# Nanobody mutations against an MSS4 homolog

The target is the guanine nucleotide exchange factor MSS4 homolog from Syrphini.

Target sequence: MTESNVETEIAEINFENEISDGKNKNCVRCQFCNSLILSKKQGTYLQPNEVFNLPLIHAKNTVDPSEVETEPIKDFWTVGDVFQFENISVSKPVNNLKYLTCADCEKGPVGYQDLGTHKMCYVALSRVKYDK

Starting nanobody (VHH), numbered sequentially: EVQLVESGGGLVQPGGSLRLSCAASGFRVRSSLMSWVRQAPGKGLEWVSYIFGGDGETNYADSVKGRFTISRDNSKNTLYLQMNSLRAEDTASYYCARLLLPGLRIRVWGQGTLVTVSS

Backbone model:
Amino acid sequence: MTESNVETEIAEINFENEISDGKNKNCVRCQFCNSLILSKKQGTYLQPNEVFNLPLIHAKNTVDPSEVETEPIKDFWTVGDVFQFENISVSKPVNNLKYLTCADCEKGPVGYQDLGTHKMCYVALSRVKYDK
Amino acid sequence: EVQLVESGGGLVQPGGSLRLSCAASGFRVRSSLMSWVRQAPGKGLEWVSYIFGGDGETNYADSVKGRFTISRDNSKNTLYLQMNSLRAEDTASYYCARLLLPGLRIRVWGQGTLVTVSS
């Protein structure tokens, strides 16, 4: 009953090129309309203890969260104040959260605001794009 | 084309009320950080109020808190400022603006509507 100890190199999505001193190296932009979401160094990288199940982009425009498809996200830019975003829209509360969307095209969510933690904001690294 | 068109200004006595309107085109008010700013004769711009995109949270300058109410009608893509208990010091041109952050920078603004508070 001995499984071989095969070292599996799982190809991580390498966000390291976008992180400098724990902050976003480049401006963060909407994947759909290129609107500026965060200027350089305004977000702090965080991998929370538990993955967050973020609704899929273009999830049904409904207020029934039990029917919304989600995906697990583990890499975030943390932003302490919604006023640090260049251009963001914030949903009404849903289960003690507010979802973040692009203010120009309204697509998202690109992240969420946790109402239980001093309204800290979390932007998914995989839901945005970067200047280059 | 992005436009903001203010209306509803005029002459009003102290203690009176006015409601300003701002019709927006070329973008959606509901998702935008919208604001009223004003400029009294011979003075600089003064921020009055904002309403945040999406959730609609509002904030007011201390000079107008309790007297002015910012609101929006998303179906008409229109921003409002209800002004009550008007004072002579409220005399100004009032501008509707879409802001950027940080720093409450003006992205676009209208031509303004004049409010004169005089007996």

All structures and changes in binding here are predictions, not measurements.

## Leu33→Ala and Leu104→Arg

The predicted effect of Leu33→Ala (CDR1) with Leu104→Arg (CDR3), judged against the starting baseline, is a large reduction in binding. Neither leucine holds a consistent target contact, yet the mutant cannot be placed reliably. The contacts do not explain this.

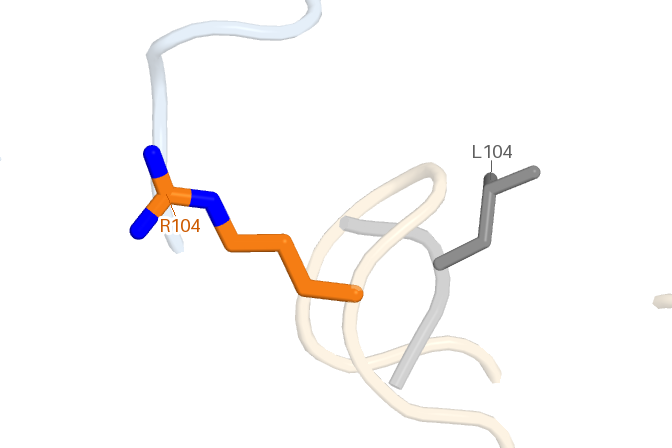
Leu104→Arg overlaid on the baseline pose, with the old side chain gray and the new one orange; target residues, blue in close-ups, are too distant to appear. Only one of the repeated predictions is pictured each time, with dashes for its possible hydrogen bonds; the description keeps to bonds found in a majority of the models.

## Leu100→Arg and Leu101→His

With Leu100→Arg and Leu101→His in CDR3, predicted affinity holds about steady. Leu100 only grazes the target, whereas arginine forms a salt bridge with target Glu86. His101 still rests against target Phe83 but lacks the leucine's backbone hydrogen bond to Glu86. Gains and losses may cancel, and the baseline stays.

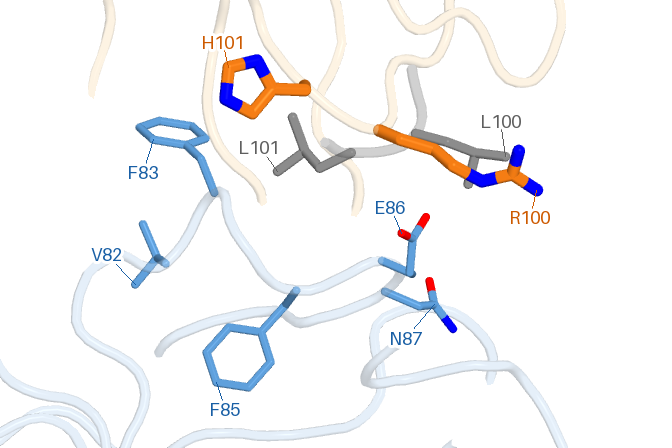
Leu100→Arg and Leu101→His beside target Val82, Phe83, Phe85, Glu86 and Asn87.

## Phe52→Met and Arg107→Ile

The Phe52→Met, Arg107→Ile mutant is predicted to bind far more weakly than the baseline. In CDR2, Phe52 lies against a hydrophobic patch of target Val82, Phe83, Ile88 and Val90, while Arg107 in CDR3 pairs with target Asp104. No dependable pose emerges, and losing either the ring or the charge could be responsible.

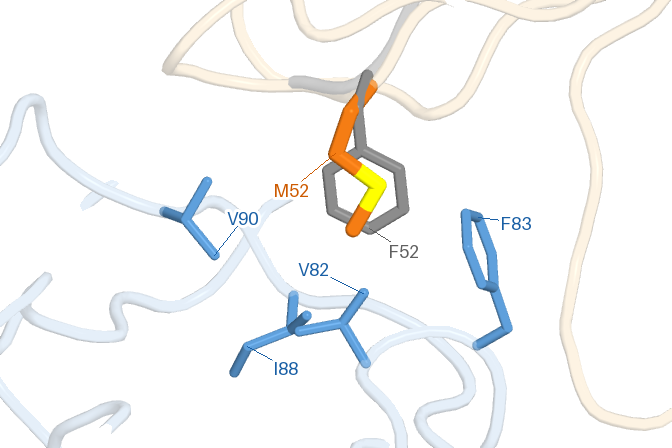
Phe52→Met with target Val82, Phe83, Ile88 and Val90.

## Glu57→Gly and Leu101→Pro

Glu57→Gly and Leu101→Pro send predicted binding sharply downward. Glycine cannot replace the salt bridge from CDR2's Glu57 to target Lys98. Proline has no amide hydrogen and restricts the backbone, which may disturb the hydrogen bond from position 101 to target Glu86. The mutant's placement is too uncertain to check this.

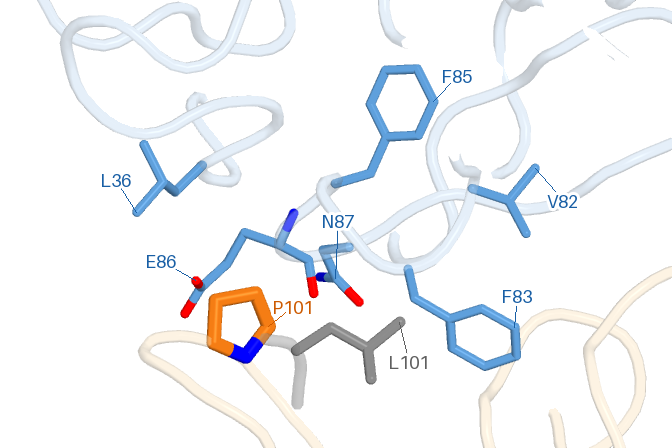
Leu101→Pro overlaid on the baseline pose, near target Val82, Phe83, Phe85 and Glu86.

## Phe52→Asn and Gly53→Gln

The Phe52→Asn, Gly53→Gln mutant shows greatly reduced predicted binding. Asparagine is small and polar, probably a poor match for the patch Phe52 covers. Glutamine adds bulk where Gly53 hydrogen-bonds to the backbone of target Val90. Without a reliable pose, neither explanation can be checked.

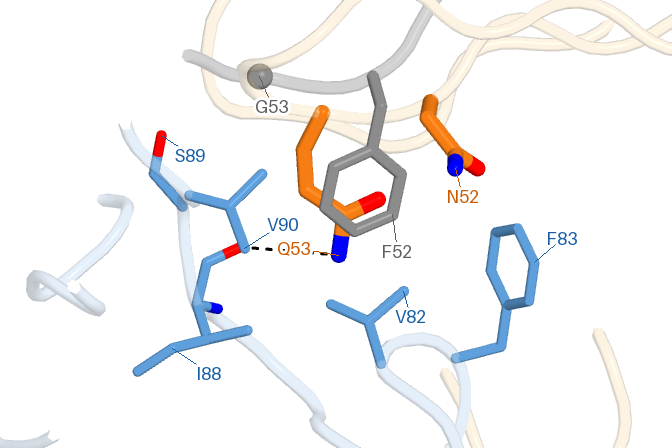
Phe52→Asn and Gly53→Gln near target Val82, Phe83, Ile88, Ser89 and Val90.

## Phe52→Leu and Arg107→Ala

Phe52→Leu with Arg107→Ala hurts predicted binding severely. Leucine keeps position 52 hydrophobic but lacks the flat ring, and alanine cannot pair with target Asp104. The pose is again uncertain, and the effects of the two positions remain entangled.

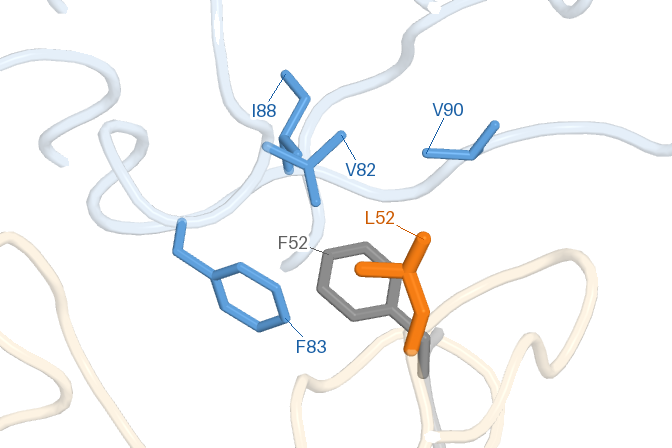
Phe52→Leu with target Val82, Phe83, Ile88 and Val90.

## Asp55→Ser and Leu101→Pro

The expected effect of Asp55→Ser with Leu101→Pro is a large reduction in binding. Asp55 in CDR2 touches target Val90, bonds to its backbone and pairs with target Lys98; serine removes the charge. No trustworthy pose results. Both Pro101 mutants fare this way, but each also removes a partner of Lys98, so proline alone cannot be blamed.

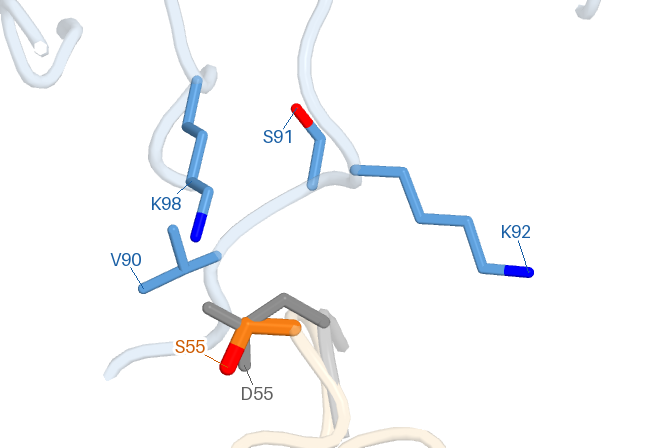
Asp55→Ser overlaid on the baseline pose, near target Val90, Ser91, Lys92 and Lys98.

## Gly54→Leu and Leu104→His

With Gly54→Leu and Leu104→His, predicted affinity rises. The Gly54 backbone bonds to target Ser89, whereas Leu54 lies against target Ser91 and takes over the backbone bond to Val90 from binder Gly53 and Asp55. His104 and binder Leu33 now reach target Phe83, and Asp55 meets target Lys92, although Phe52 leaves target Ile88. The resettled CDR2 and extra cover on Phe83 may both help. Both mutations enter the baseline.

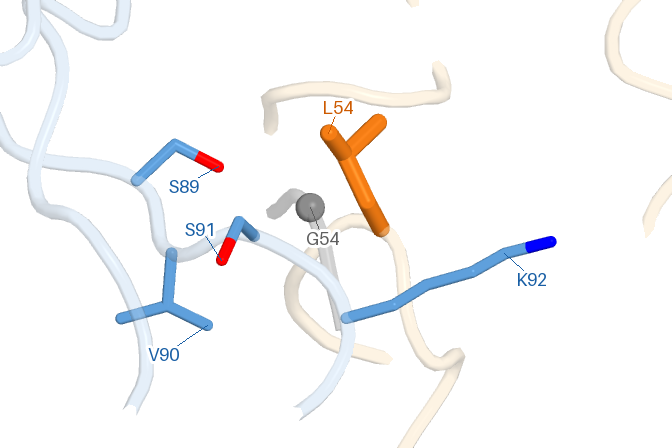
Gly54→Leu beside target Ser89, Val90, Ser91 and Lys92.

## Leu100→Ala and Pro102→Arg

The Leu100→Ala, Pro102→Arg mutant is predicted to bind more strongly than the baseline. Pro102 simply rests against target Phe85 and Glu86. Arg102 forms a salt bridge with Glu86, hydrogen-bonds to target Ser39, lies along Gln42 and Gln84, and makes backbone bonds with Phe83 and Phe85. Ala100, replacing a leucine without lasting contacts, only brushes Glu86, so the arginine is the likelier contributor. Both are carried forward.

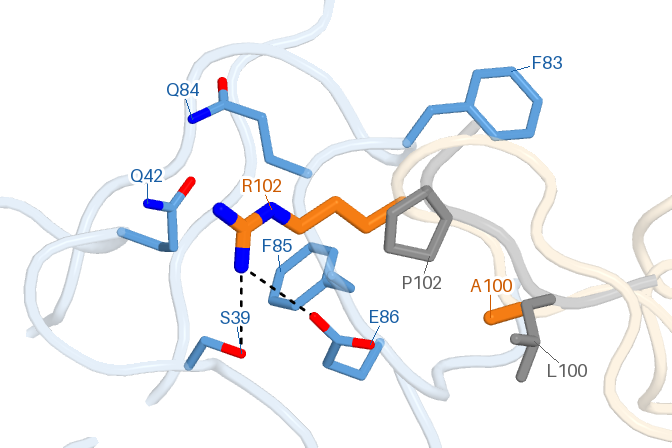
Pro102→Arg and Leu100→Ala with target Ser39, Gln42 and Phe83 through Glu86.

## Ser31→Asp and Asp55→Asn

Ser31→Asp and Asp55→Asn drive predicted binding steeply downward. Ser31 in CDR1 bonds to the backbone of target Ala103 and touches target Glu106, which could repel an aspartate. Asn55 keeps the shape of aspartate but not its charge toward target Lys98. The mutant has no reliable pose to show which matters.

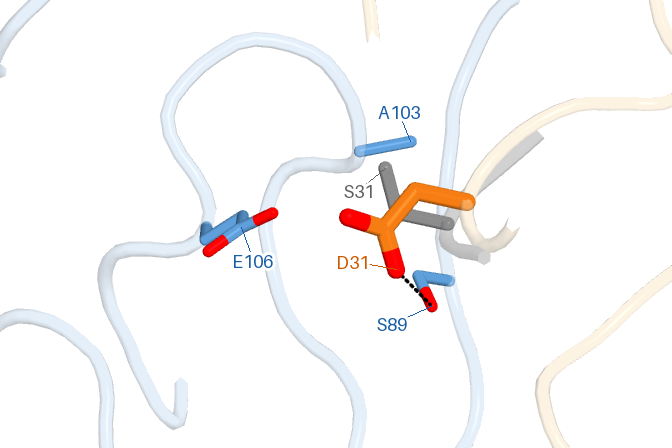
Ser31→Asp near target Ser89, Ala103 and Glu106.

## Arg30→Trp and Arg102→Asn

The Arg30→Trp, Arg102→Asn mutant shows much weaker predicted binding. In CDR1, Trp30 trades a salt bridge with target Glu106 for a hydrogen bond. Asn102 does likewise at target Glu86, keeping the backbone bonds but no longer reaching Ser39 or Gln42. Neutral hydrogen bonds appear to be poor substitutes for charge at one or both glutamates.

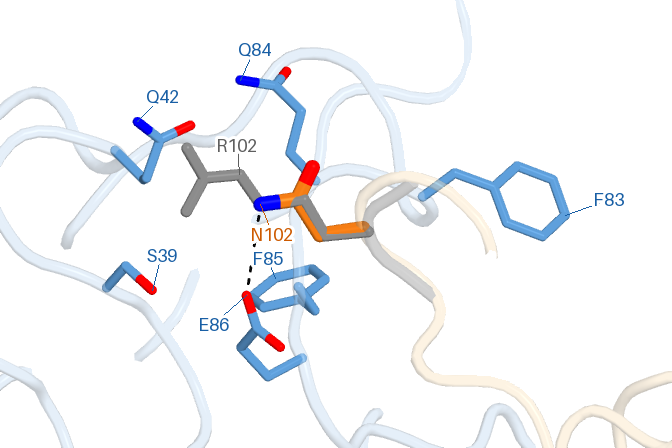
Arg102→Asn with target Ser39, Gln42 and Phe83 through Glu86.

## Asp55→Tyr and Arg105→His

Asp55→Tyr with Arg105→His hurts predicted binding badly. Tyr55 touches target Pro93, giving up the Lys92 contact and Lys98 salt bridge, and binder Phe52 loses target Val90. In CDR3, Arg105 only skims target Glu86 in this baseline, and histidine makes no lasting contact. The CDR2 disruption therefore looks the likelier cause.

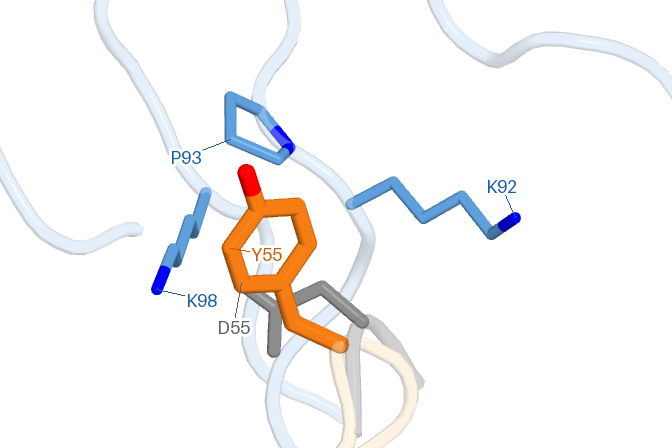
Asp55→Tyr near target Lys92, Pro93 and Lys98.

## Tyr50→Val and Phe52→Tyr

The predicted effect of Tyr50→Val with Phe52→Tyr is a large loss of binding. Both original CDR2 rings contact target Phe83, and neither replacement stays in touch with the target. Binder Leu33 also loses Phe83, and Leu101 loses Val82. Valine may be too short, and the added hydroxyl at position 52 may suit the hydrophobic patch poorly.

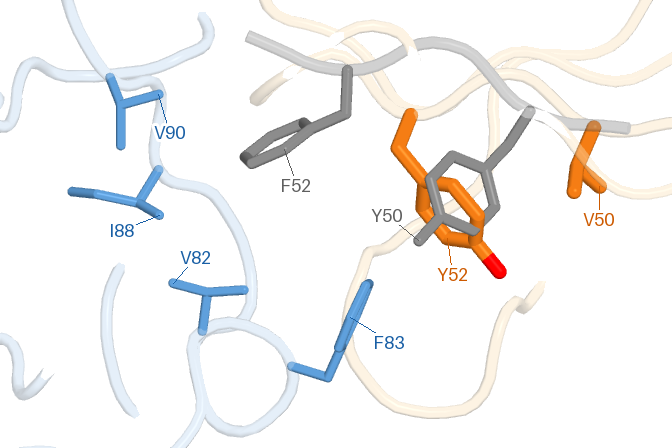
Tyr50→Val and Phe52→Tyr with target Val82, Phe83, Ile88 and Val90.

## Arg28→Gly and Arg102→Gly

With Arg28→Gly and Arg102→Gly, predicted affinity falls. In CDR1, Arg28 lies against target Glu106, which glycine hardly reaches. Gly102 retains only the backbone bond to target Phe85. Binder Ser31 exchanges its bond to target Ala103 for bonds to Ser89 and Glu106, apparently too little to offset the missing side chains.

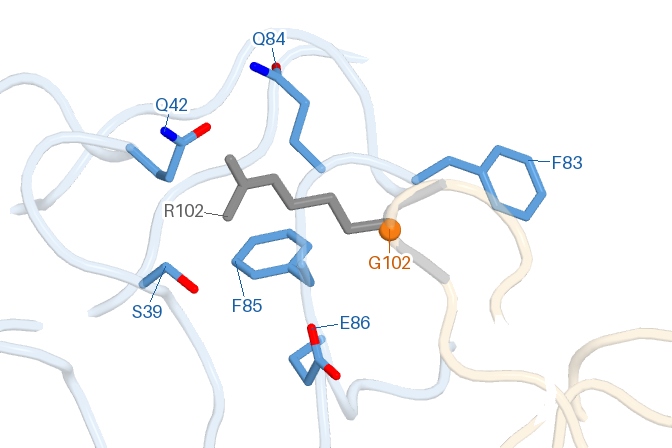
Arg102→Gly with target Ser39, Gln42 and Phe83 through Glu86.

## Phe52→Ile and Arg107→Lys

The Phe52→Ile, Arg107→Lys mutant is predicted to bind far more weakly than the baseline. Ile52 keeps target Phe83 but loses Val82 and Val90. Lys107 remains positive, yet only grazes target Asn87 and Asp104, where arginine makes a hydrogen bond and a salt bridge. Shape and reach seem to matter even when hydrophobicity and charge are preserved.

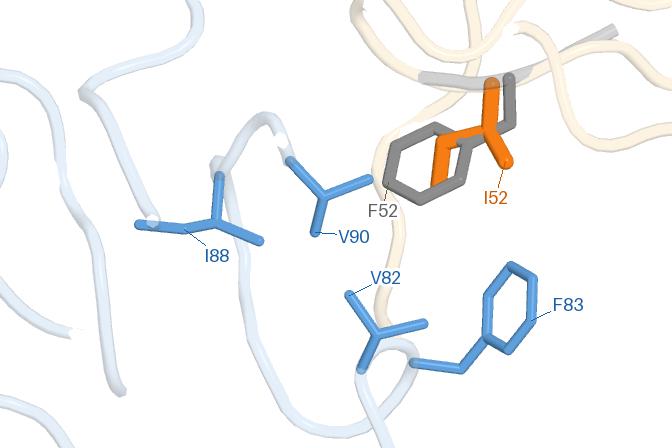
Phe52→Ile with target Val82, Phe83, Ile88 and Val90.

## Leu54→Asp and Leu101→Gly

Leu54→Asp and Leu101→Gly move predicted binding upward. Asp54 keeps the backbone bond to target Val90, nestles against Val90, Ser91 and Lys92, and adds a salt bridge with target Lys60. Gly101 gives up hydrophobic contacts with target Val82, Phe83, Phe85 and Ile88 but retains the backbone bond to Glu86.

Binder Ser31 now bonds to target Lys60 and Glu106, while binder Arg98 takes over its bond to target Ala103. This polar network may outweigh the lost packing, though neither mutation is tested alone. Both join the baseline.

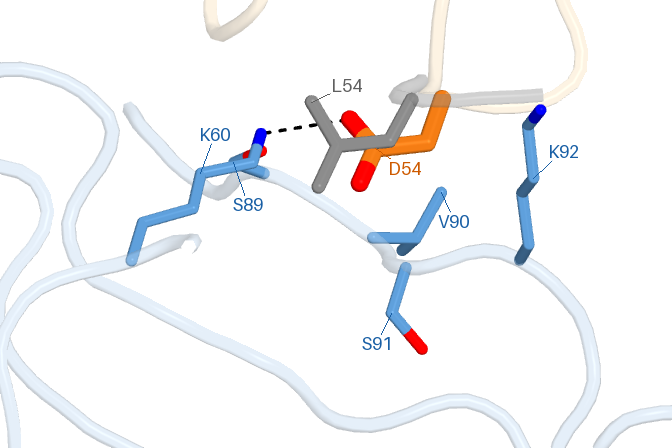
Leu54→Asp with target Lys60, Ser89, Val90, Ser91 and Lys92.

## Ala100→Ser and Arg105→Asn

The Ala100→Ser, Arg105→Asn mutant shows essentially unchanged predicted binding. Serine, like alanine, only brushes target Glu86 and Asn87. Asn105 loses the salt bridge that Arg105 makes with Glu86 in this baseline, perhaps harmlessly because binder Arg102 already pairs with that glutamate. The baseline stays.

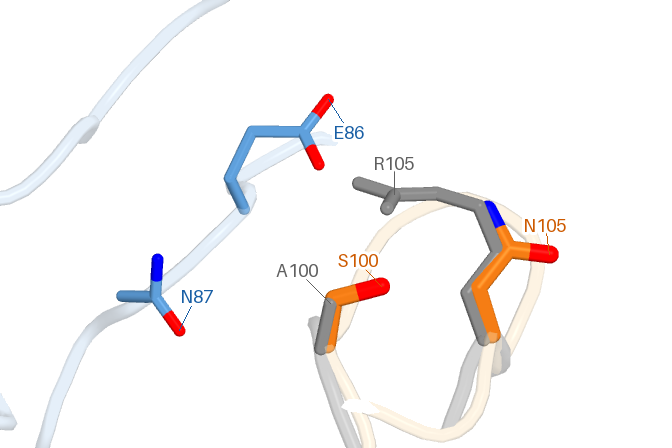
Ala100→Ser and Arg105→Asn near target Glu86 and Asn87.

## Ser31→Glu and Gly101→Leu

Ser31→Glu with Gly101→Leu hurts predicted binding severely. Glu31 gains a salt bridge with target Lys60 but sits close to the like charge of target Glu106, which loses its salt bridge with binder Arg30. Leu101 regains target Val82, Phe83 and Phe85. Since earlier baselines tolerate that leucine, repulsion at position 31 is the stronger suspect.

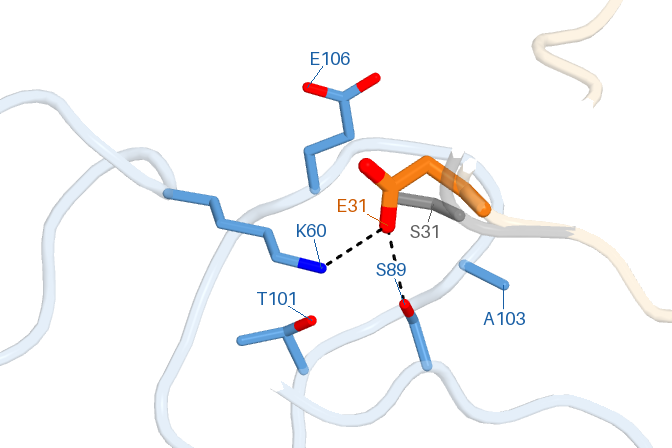
Ser31→Glu with target Lys60, Ser89, Ala103 and Glu106.

## Final design

The best design differs from the start by Gly54→Asp, Leu100→Ala, Leu101→Gly, Pro102→Arg and Leu104→His. It is predicted to bind far better, with a confidently modelled interface.

Final sequence: EVQLVESGGGLVQPGGSLRLSCAASGFRVRSSLMSWVRQAPGKGLEWVSYIFGDDGETNYADSVKGRFTISRDNSKNTLYLQMNSLRAEDTASYYCARLAGRGHRIRVWGQGTLVTVSS

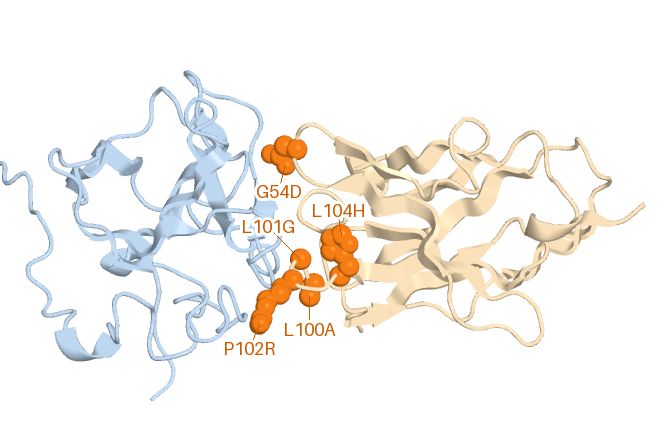
The final complex, with the target pale blue, the binder pale orange and side chains that differ from the start as orange spheres.

## What the predictions favor

Every mutant carries two mutations, so these preferences are inferred. The predictions favor a hydrophobic center, with binder Phe52 against target Val82, Phe83 and Val90, and binder Tyr50 and Leu33 also covering Phe83.

Around it, they favor complementary charges. Binder Asp54 and Asp55 pair with target Lys60 and Lys98. Binder arginines face the target's acids: Arg30 at Glu106, Arg98 and Arg107 at Asp104, and Arg102 at Glu86, where its length also reaches Ser39 and Gln42. A small, neutral hydrogen-bonding serine suits binder position 31. Backbone bonds from binder positions 54, 101 and 102 complete the interface, and position 101 needs no side chain for this. Positions 100 and 105 appear more tolerant.

The predictions disfavor replacing binder Phe52 or Arg107, even conservatively, removing the charge of Asp55, or shortening Arg102. They also argue against an acid at position 31 and proline at position 101.